# Antibody Fv replacements against an acyl carrier protein

The target was an acyl carrier protein from Magnetococcaceae.

Target sequence: MSATDAAFTAIRETLSEIIANRGETPPEITLETSVRETVVLDSFEWAEFAIAIELKLGADPFDRMRERNADIHRVADIVALFDPA

Starting Fv, with each chain numbered sequentially: VH: DVQLQESGPSLVKPSQTLSLTCSVTGDVSPTADWSWIRKFPGNRLEYMGFVNFFGDVYYNPSLKSRISITRDTSKNQYYLDLNSVTTEDTATYYCANDLSGYWGQGTLVTVSA VL: DIVLTQSPATLSVTPGNSVSLSCRASQSVSKRLHWYQQKSHESPRLLIKYASELMSGIPSRFSGSGSGTDFTLSINSVETEDFGMYFCQQTKTRPYTFGGGTKLEIK

A model of the two together, with the target as the first chain:
């Protein structure tokens, strides 16, 4: 499994768990899934996402988003934060 | 530290749109969302909705399509519009940062003919 | 919607005594239950997040416990500054909801 595939797997699983924990059925999550329209998290949920991803992937996605001035719209954009710079 | 201040009219007529501004100063978390909460006479609190870091919104279904929450990140301001108000919308309105527990001082809006 | 039932509605206490405030959820909210204090003429203040995590600057006489549906806010040795309203809030299931509040007043 490539580093990109591992990052996608971790992100997909974390988003699905957050949605399920909320009491909803997680949608199918792909690289094209919108995190602005289809998967809308609040601050509690984004904080949990960040903690989970740091544990799984070794870095806080929001630190990387700020460092890279990334524009996040789809799951693929979050996955890209874990590509080599 | 973060400081929040609500501003807007204190009196609104029925059927009009209630418009409030939350002005935020200080250092904020990148995962912060900015919520609107109202407190009715009799101490009942209602979570109205939020706008998150990306600008995406969530609205309480009880407000249906009457509510709009927007932001201007260049001014660090967050806005609430509530359409077609009735006297049942009379409440103290607060803006808040959920995780930090910072709330504005609140603004009483009375809806009266 | 998840209903949070707070009891008692009013709690009269002599300063120095200890009290417990109850918040019961209509379905499990896991640990996504938070406690706020609102004194007369003030904004709500977050005391405890995630059932038991005391916020910075909140006196250690405040504590929280519980998970699932039954939650308790405890105040050991109530002080005169503690009188006011206490609300619980759940953030597990949308829409997020608040309890009806408990008024803590001097006996």
């Amino acid at each position: 499994m490539s580093a990109t595939d591992a990052a996608f797997t971790a992100i997909r699983e974390t988003l699905s768990e957050i949605i399920a924990n909320r009491g909803e059925t997680p949608p199918e999550i792909t690289l094209e899934t919108s995190v602005r329209e289809t998967v809308v998290l609040d601050s509690f949920e984004w904080a949990e996402f960040a903690i989970a991803i740091e544990l799984k992937l070794g870095a806080d996605p929001f630190d990387r988003m700020r460092e890279r001035n990334a524009d996040i719209h789809r799951v693929a954009d979050i996955v890209a934060l874990f590509d080599p710079a | 530290d973060v400081q929040l201040q609500e501003s807007g009219p204190s009196l609104v007529k029925p059927s009009q749109t209630l418009s409030l501004t939350c002005s935020v100063t200080g250092d904020v978390s990148p995962t912060a969302d900015w919520s609107w909460i109202r407190k009715f006479p009799g101490n009942r609190l209602e979570y109205m909705g939020f706008v998150n870091f990306f600008g995406d919104v969530y609205y309480n279904p009880s407000l249906k399509s009457r509510i709009s929450i927007t932001r201007d990140t260049s001014k660090n301001q967050y806005y609430l519009d509530l359409n077609s108000v009735t006297t049942e919308d009379t409440a103290t309105y607060y803006c808040a940062n959920d995780l930090s527990g910072y709330w504005g001082q609140g603004t009483l809006v009375t809806v009266s003919a | 919607d998840i209903v949070l039932t707070q009891s008692p509605a009013t709690l009269s206490v002599t300063p120095g005594n200890s009290v417990s405030l109850s918040c019961r959820a209509s379905q499990s909210v896991s640990k996504r239950l938070h406690w706020y204090q609102q004194k007369s003429h003030e904004s709500p203040r977050l005391l405890i997040k995630y059932a038991s995590e005391l916020m910075s600057g909140i006196p250690s006489r405040f504590s929280g416990s519980g998970s699932g549906t039954d939650f308790t806010l405890s105040i050991n040795s109530v002080e005169t500054e503690d009188f006011g309203m206490y609300f619980c809030q759940q953030t597990k299931t949308r829409p997020y909801t608040f309890g009806g509040g408990t008024k803590l007043e001097i006996k």

Every structure and outcome here was computed, and none rests on a binding measurement.

## Heavy CDR-H2 and light CDR-L3

Round 1 combined heavy p.Asn52His with light p.Thr91Gln, and predicted binding moved downward relative to the starting design. Heavy Asn52 had hydrogen-bonded to the backbone of target Leu41, and light Thr91 had rested against target Phe44. The variant could not be placed reliably, so neither larger side chain could be singled out.

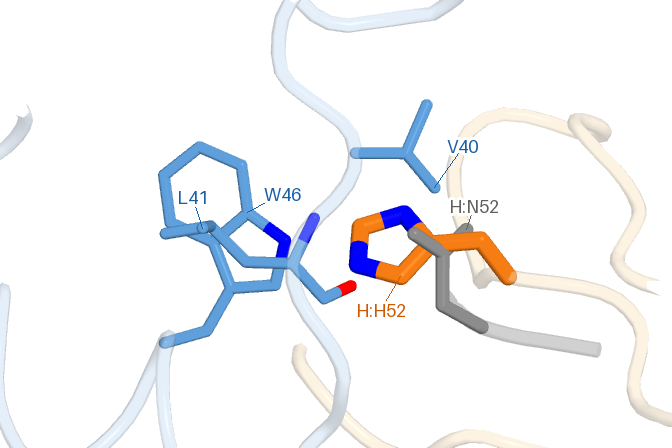
Heavy p.Asn52His near target Val40, Leu41 and Trp46, with the old side chain gray, the new one orange and the target blue. Throughout, dashed lines are the polar contacts of just the one model drawn; the discussion ignores those that don't recur across predictions.

Round 2, heavy p.Phe53Asn with light p.Lys92Ser, gave a variant predicted to bind less tightly than the running best. Heavy Phe53 had touched target Met65, while light Lys92 had packed against target Asn21 and hydrogen-bonded to its backbone. Again the binding arrangement was uncertain, and either replacement could have been responsible.

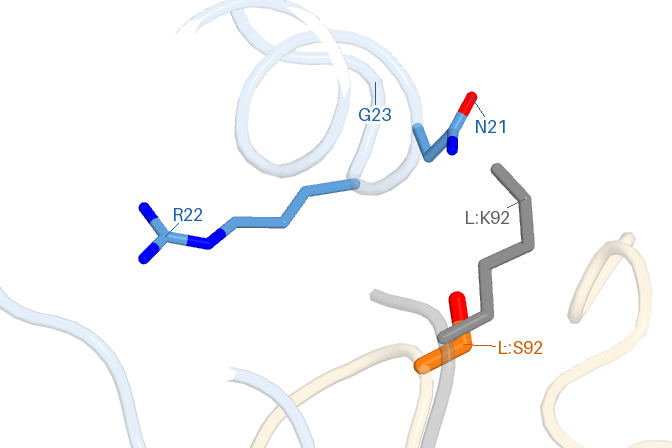
Light p.Lys92Ser near target Asn21, Arg22 and Gly23.

## The heavy loops around target Asp42, Ser43 and Phe44

Round 3 paired heavy p.Val28Pro with heavy p.Leu99Pro: a keeper, with better predicted binding. Position 28 in CDR-H1 made no lasting contact either way, and Pro99 in CDR-H3 lay against target Phe44 as leucine had. Elsewhere, heavy Phe50 and Asp56 gained target Val40, while heavy Asp98 lost target Phe44. Proline restricts the backbone and may have steadied either loop. Both were carried forward.

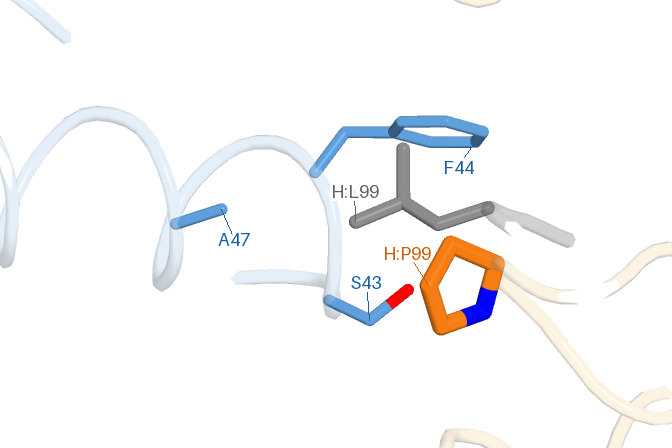
Heavy p.Leu99Pro near target Ser43, Phe44 and Ala47.

With heavy p.Asp33Asn in round 4, the Fv was expected to bind less strongly. Asp33 in CDR-H1 had sat near the like-charged target Asp42 and hydrogen-bonded to both the side chain and backbone of target Ser43. Asparagine removed the repulsion but kept only the backbone bond and the Ser43 packing, which may have been a poor trade.

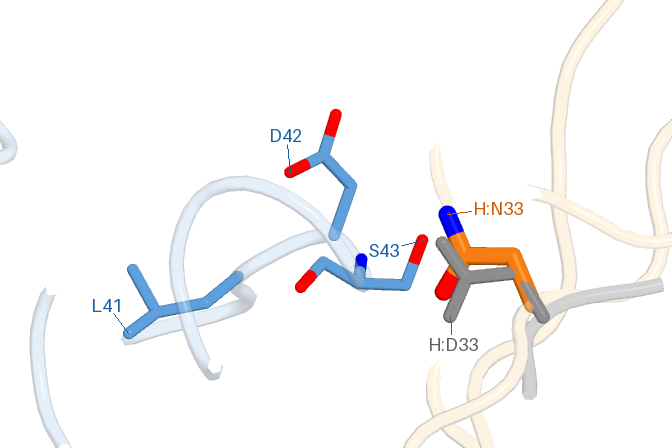
Heavy p.Asp33Asn near target Leu41, Asp42 and Ser43.

Round 5 joined heavy p.Asp33Asn to heavy p.Pro99Leu, and the better predicted binder of the two designs was the running best. The variant had no dependable placement, leaving the contacts with target Ser43 and Phe44 unknown. Since Asn33 had already lost alone, this did not establish the worth of Pro99.

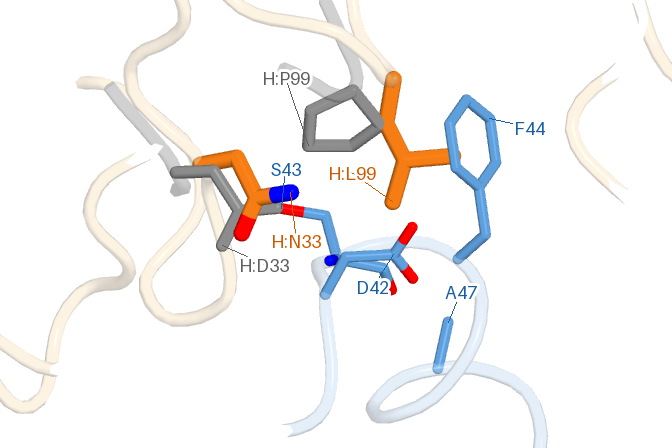
Heavy p.Asp33Asn and p.Pro99Leu near target Asp42, Ser43, Phe44 and Ala47.

## Heavy CDR-H2 and its neighbouring loops

After heavy p.Phe50Pro in round 6, modelled binding moved upward, and the replacement stayed. Phe50 had covered target Val40, Leu41 and Asp42, whereas proline held none of them, and the Fv shifted on the target. Heavy Thr31 reached target Trp46, heavy Phe54 regained packing on target Arg36, and heavy Tyr58 hydrogen-bonded to the Arg36 backbone. Heavy Asp33 moved away from target Asp42, also giving up its bond to the Ser43 side chain. Removing the large ring probably allowed a better overall fit.

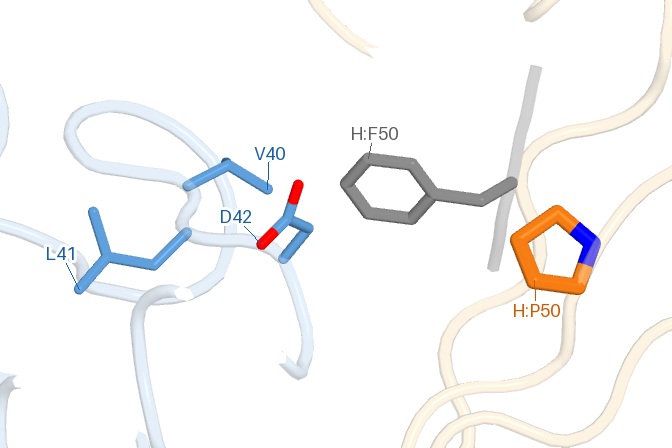
Heavy p.Phe50Pro near target Val40, Leu41 and Asp42.

Taken alone, heavy p.Phe54Gly in round 7 was predicted to bind far less tightly. Phe54 had nestled among target Val35, Arg36, Trp46 and Ile72, with a backbone hydrogen bond to Arg36. Glycine kept none of this, and the heavy Tyr58 bond vanished too. The ring apparently anchored the loop in a largely hydrophobic patch.

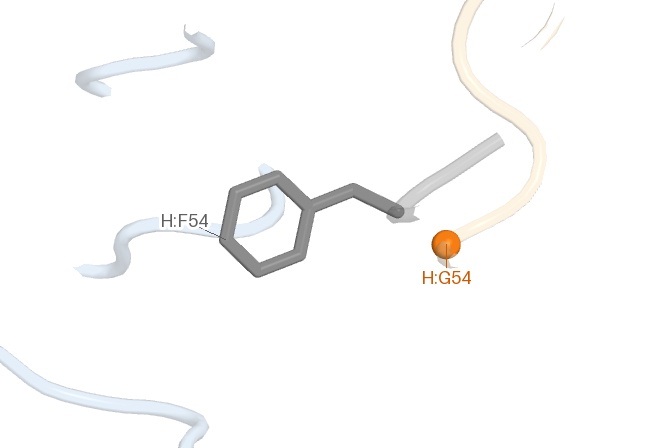
Heavy p.Phe54Gly, with the old binder overlaid on the new pose and no target residue close enough to draw.

Round 8 tried heavy p.Pro99Phe: dropped, with worse predicted binding. Phenylalanine kept proline's contacts with target Ser43 and Phe44 and added Ala47, but heavy Asp98 and light Leu46 both lost Phe44. The bulkier residue may have gained its own contact at its neighbours' expense.

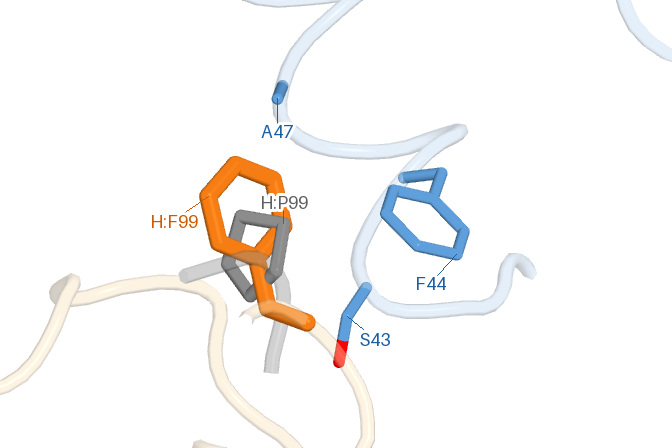
Heavy p.Pro99Phe near target Ser43, Phe44 and Ala47.

With heavy p.Ala32Val in round 9, binding was expected to weaken. Ala32 had only grazed target Ser43, and valine made no lasting contact. Heavy Phe54 picked up target Met65, but heavy Tyr58 lost its bond to target Arg36. The branched side chain perhaps nudged the surrounding loops.

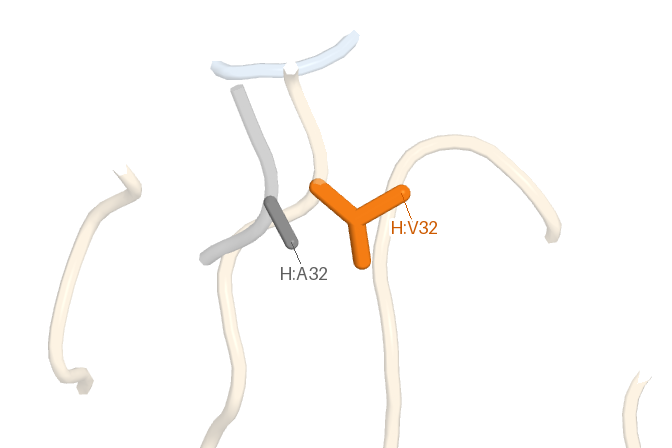
Heavy p.Ala32Val, with no target residue close enough to draw.

Round 10 set heavy p.Phe53Leu against the running best, and the model preferred the variant, which was carried forward. Leucine kept the contacts with target Trp46 and Phe62 and gave up Met65, while heavy Thr31 gained target Ala47. A smaller hydrophobic group may have fitted more comfortably against the two aromatic rings.

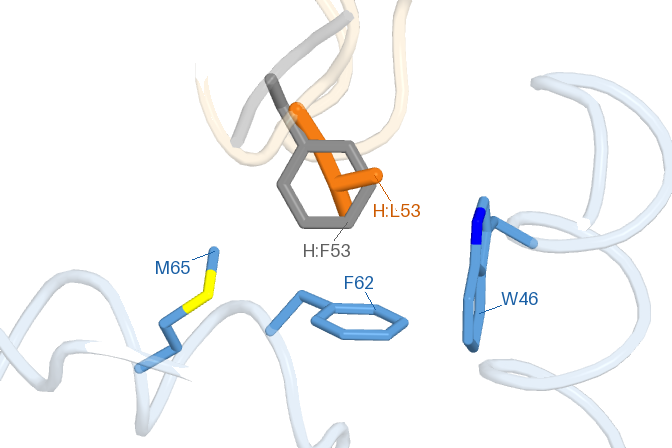
Heavy p.Phe53Leu near target Trp46, Phe62 and Met65.

Round 11 revisited heavy p.Asp33Asn, and predicted binding fell sharply. Both residues simply lay against target Ser43, so the contacts did not explain the loss. Aspartate had nevertheless been preferred both before and after the Fv shifted.

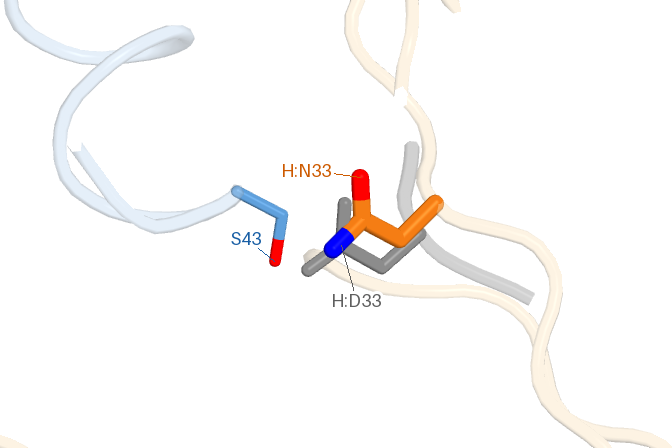
Heavy p.Asp33Asn near target Ser43.

The heavy p.Leu53Ser variant of round 12 was modelled as binding far less tightly than the running best. Serine lost target Trp46 and Phe62, and neighbouring heavy Phe54 lost target Val35. Together with round 10, this suggested that position 53 could shrink somewhat but still needed hydrophobic bulk.

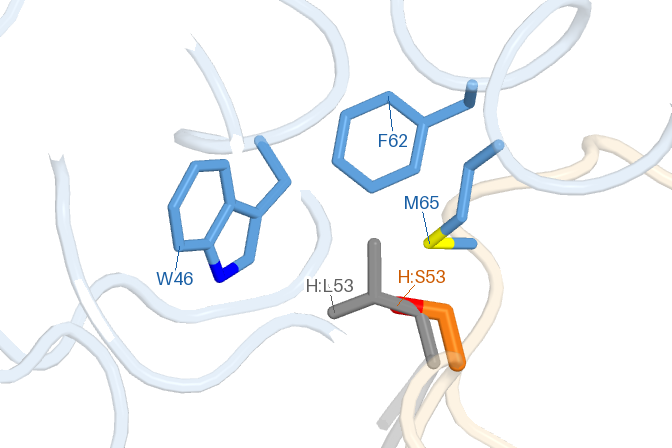
Heavy p.Leu53Ser near target Trp46, Phe62 and Met65.

Round 13 returned to heavy p.Pro99Phe: discarded, as predicted binding was worse. This time phenylalanine touched target Asp42 and Phe44 in place of Ser43 and Phe44. Heavy Asp98 again lost Phe44, consistent with compact proline supporting the local fit better.

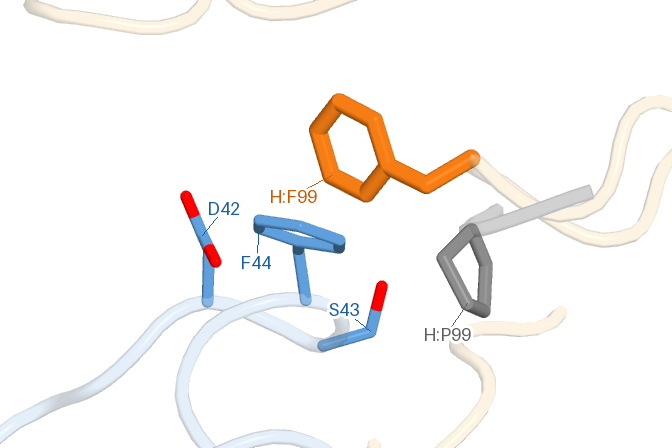
Heavy p.Pro99Phe near target Asp42, Ser43 and Phe44.

## Light CDR-L3 and CDR-L1

With light p.Arg94Asn in round 14, the Fv was expected to bind less strongly. Arg94 had formed a salt bridge to target Glu45 in the starting design, but by now neither it nor asparagine held the target steadily. Light His34, Tyr50 and Thr91 even gained contacts, so the interface offered no clear reason for the decline.

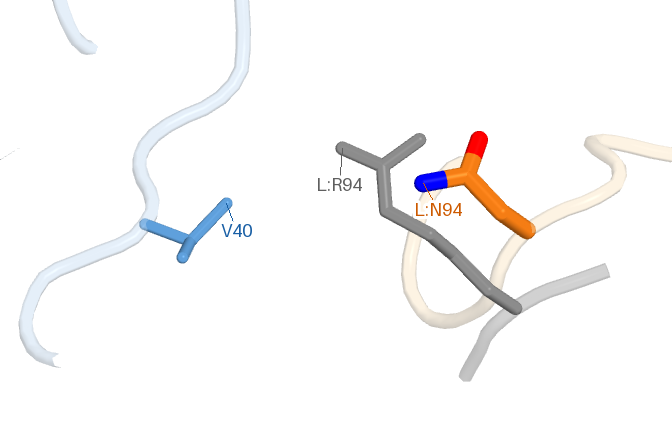
Light p.Arg94Asn near target Val40.

Between the running best and light p.Thr91Val in round 15, the better predicted binder was the variant, and valine was kept. Thr91 had brushed target Asp42, while valine had no persistent target contact. Swapping a hydroxyl for a methyl might have helped packing within the Fv, but the contacts did not account for the gain.

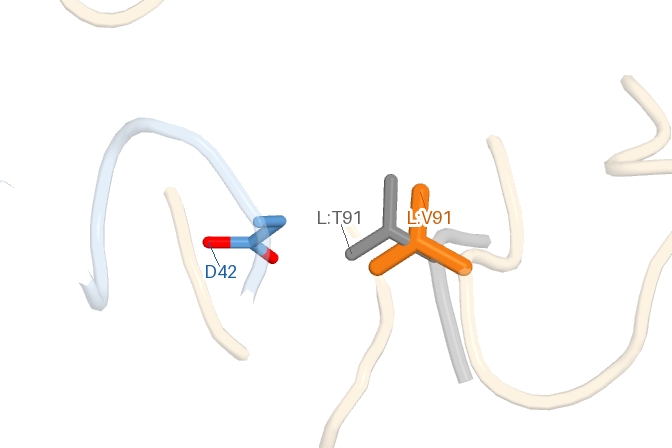
Light p.Thr91Val near target Asp42.

Round 16 combined light p.Arg32Gln with light p.Arg94Tyr, and modelled binding stayed about level, so the running best was retained. Light Arg32 had formed salt bridges with target Asp42 and Glu45 while sitting near the positive target Arg22. Glutamine shed both the bridges and the repulsion, only skimming Arg22, and light Lys92 gained a bridge to target Glu24. Position 94 stayed out of steady contact. These effects may have cancelled, though neither replacement was tested alone.

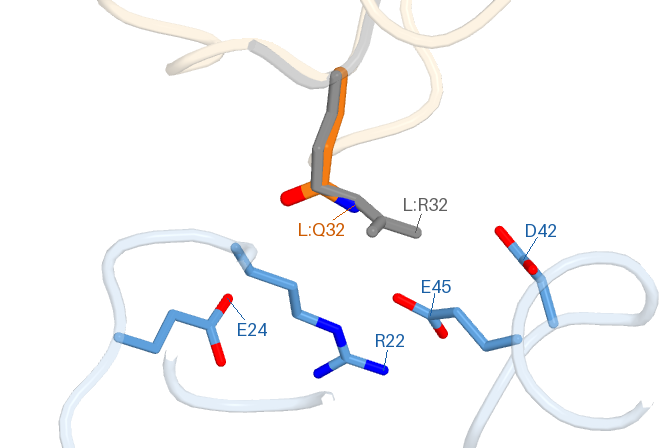
Light p.Arg32Gln near target Arg22, Glu24, Asp42 and Glu45.

## The whole interface

The best design carried heavy p.Val28Pro, p.Phe50Pro, p.Phe53Leu and p.Leu99Pro, plus light p.Thr91Val. It was predicted to bind far better than the start, with a confidently modelled interface.

Final Fv: VH: DVQLQESGPSLVKPSQTLSLTCSVTGDPSPTADWSWIRKFPGNRLEYMGPVNLFGDVYYNPSLKSRISITRDTSKNQYYLDLNSVTTEDTATYYCANDPSGYWGQGTLVTVSA VL: DIVLTQSPATLSVTPGNSVSLSCRASQSVSKRLHWYQQKSHESPRLLIKYASELMSGIPSRFSGSGSGTDFTLSINSVETEDFGMYFCQQVKTRPYTFGGGTKLEIK

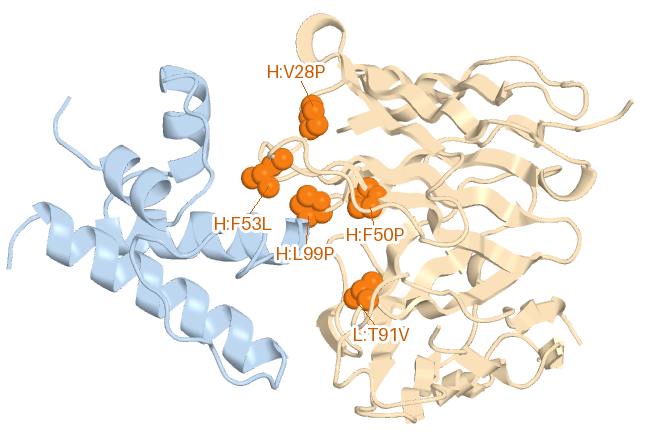
The final complex, with the target pale blue, the binder pale orange and side chains that differ from the start as orange spheres.

The predictions favored hydrophobic cover for target Val35, Trp46, Phe62, Met65 and Ile72: an aromatic ring at heavy 54 and leucine at heavy 53, supported by heavy Pro30 and Thr31. Target Arg36 took a salt bridge from heavy Asp56. Around target Ser43 and Phe44, the preference was for aspartate at heavy 33 and compact proline at heavy 99, with heavy Asp98 and light Leu46, Lys49 and Tyr50 surrounding the Phe44 ring. Light Arg32 paired with target Asp42 and Glu45, though it did not appear indispensable.

Proline at heavy 50 and valine at light 91 were favored without any steady target contact. The predictions argued most strongly against stripping the hydrophobic side chains from heavy 53 or 54 and against asparagine at heavy 33. They also disfavored phenylalanine at heavy 99, valine at heavy 32 and asparagine at light 94.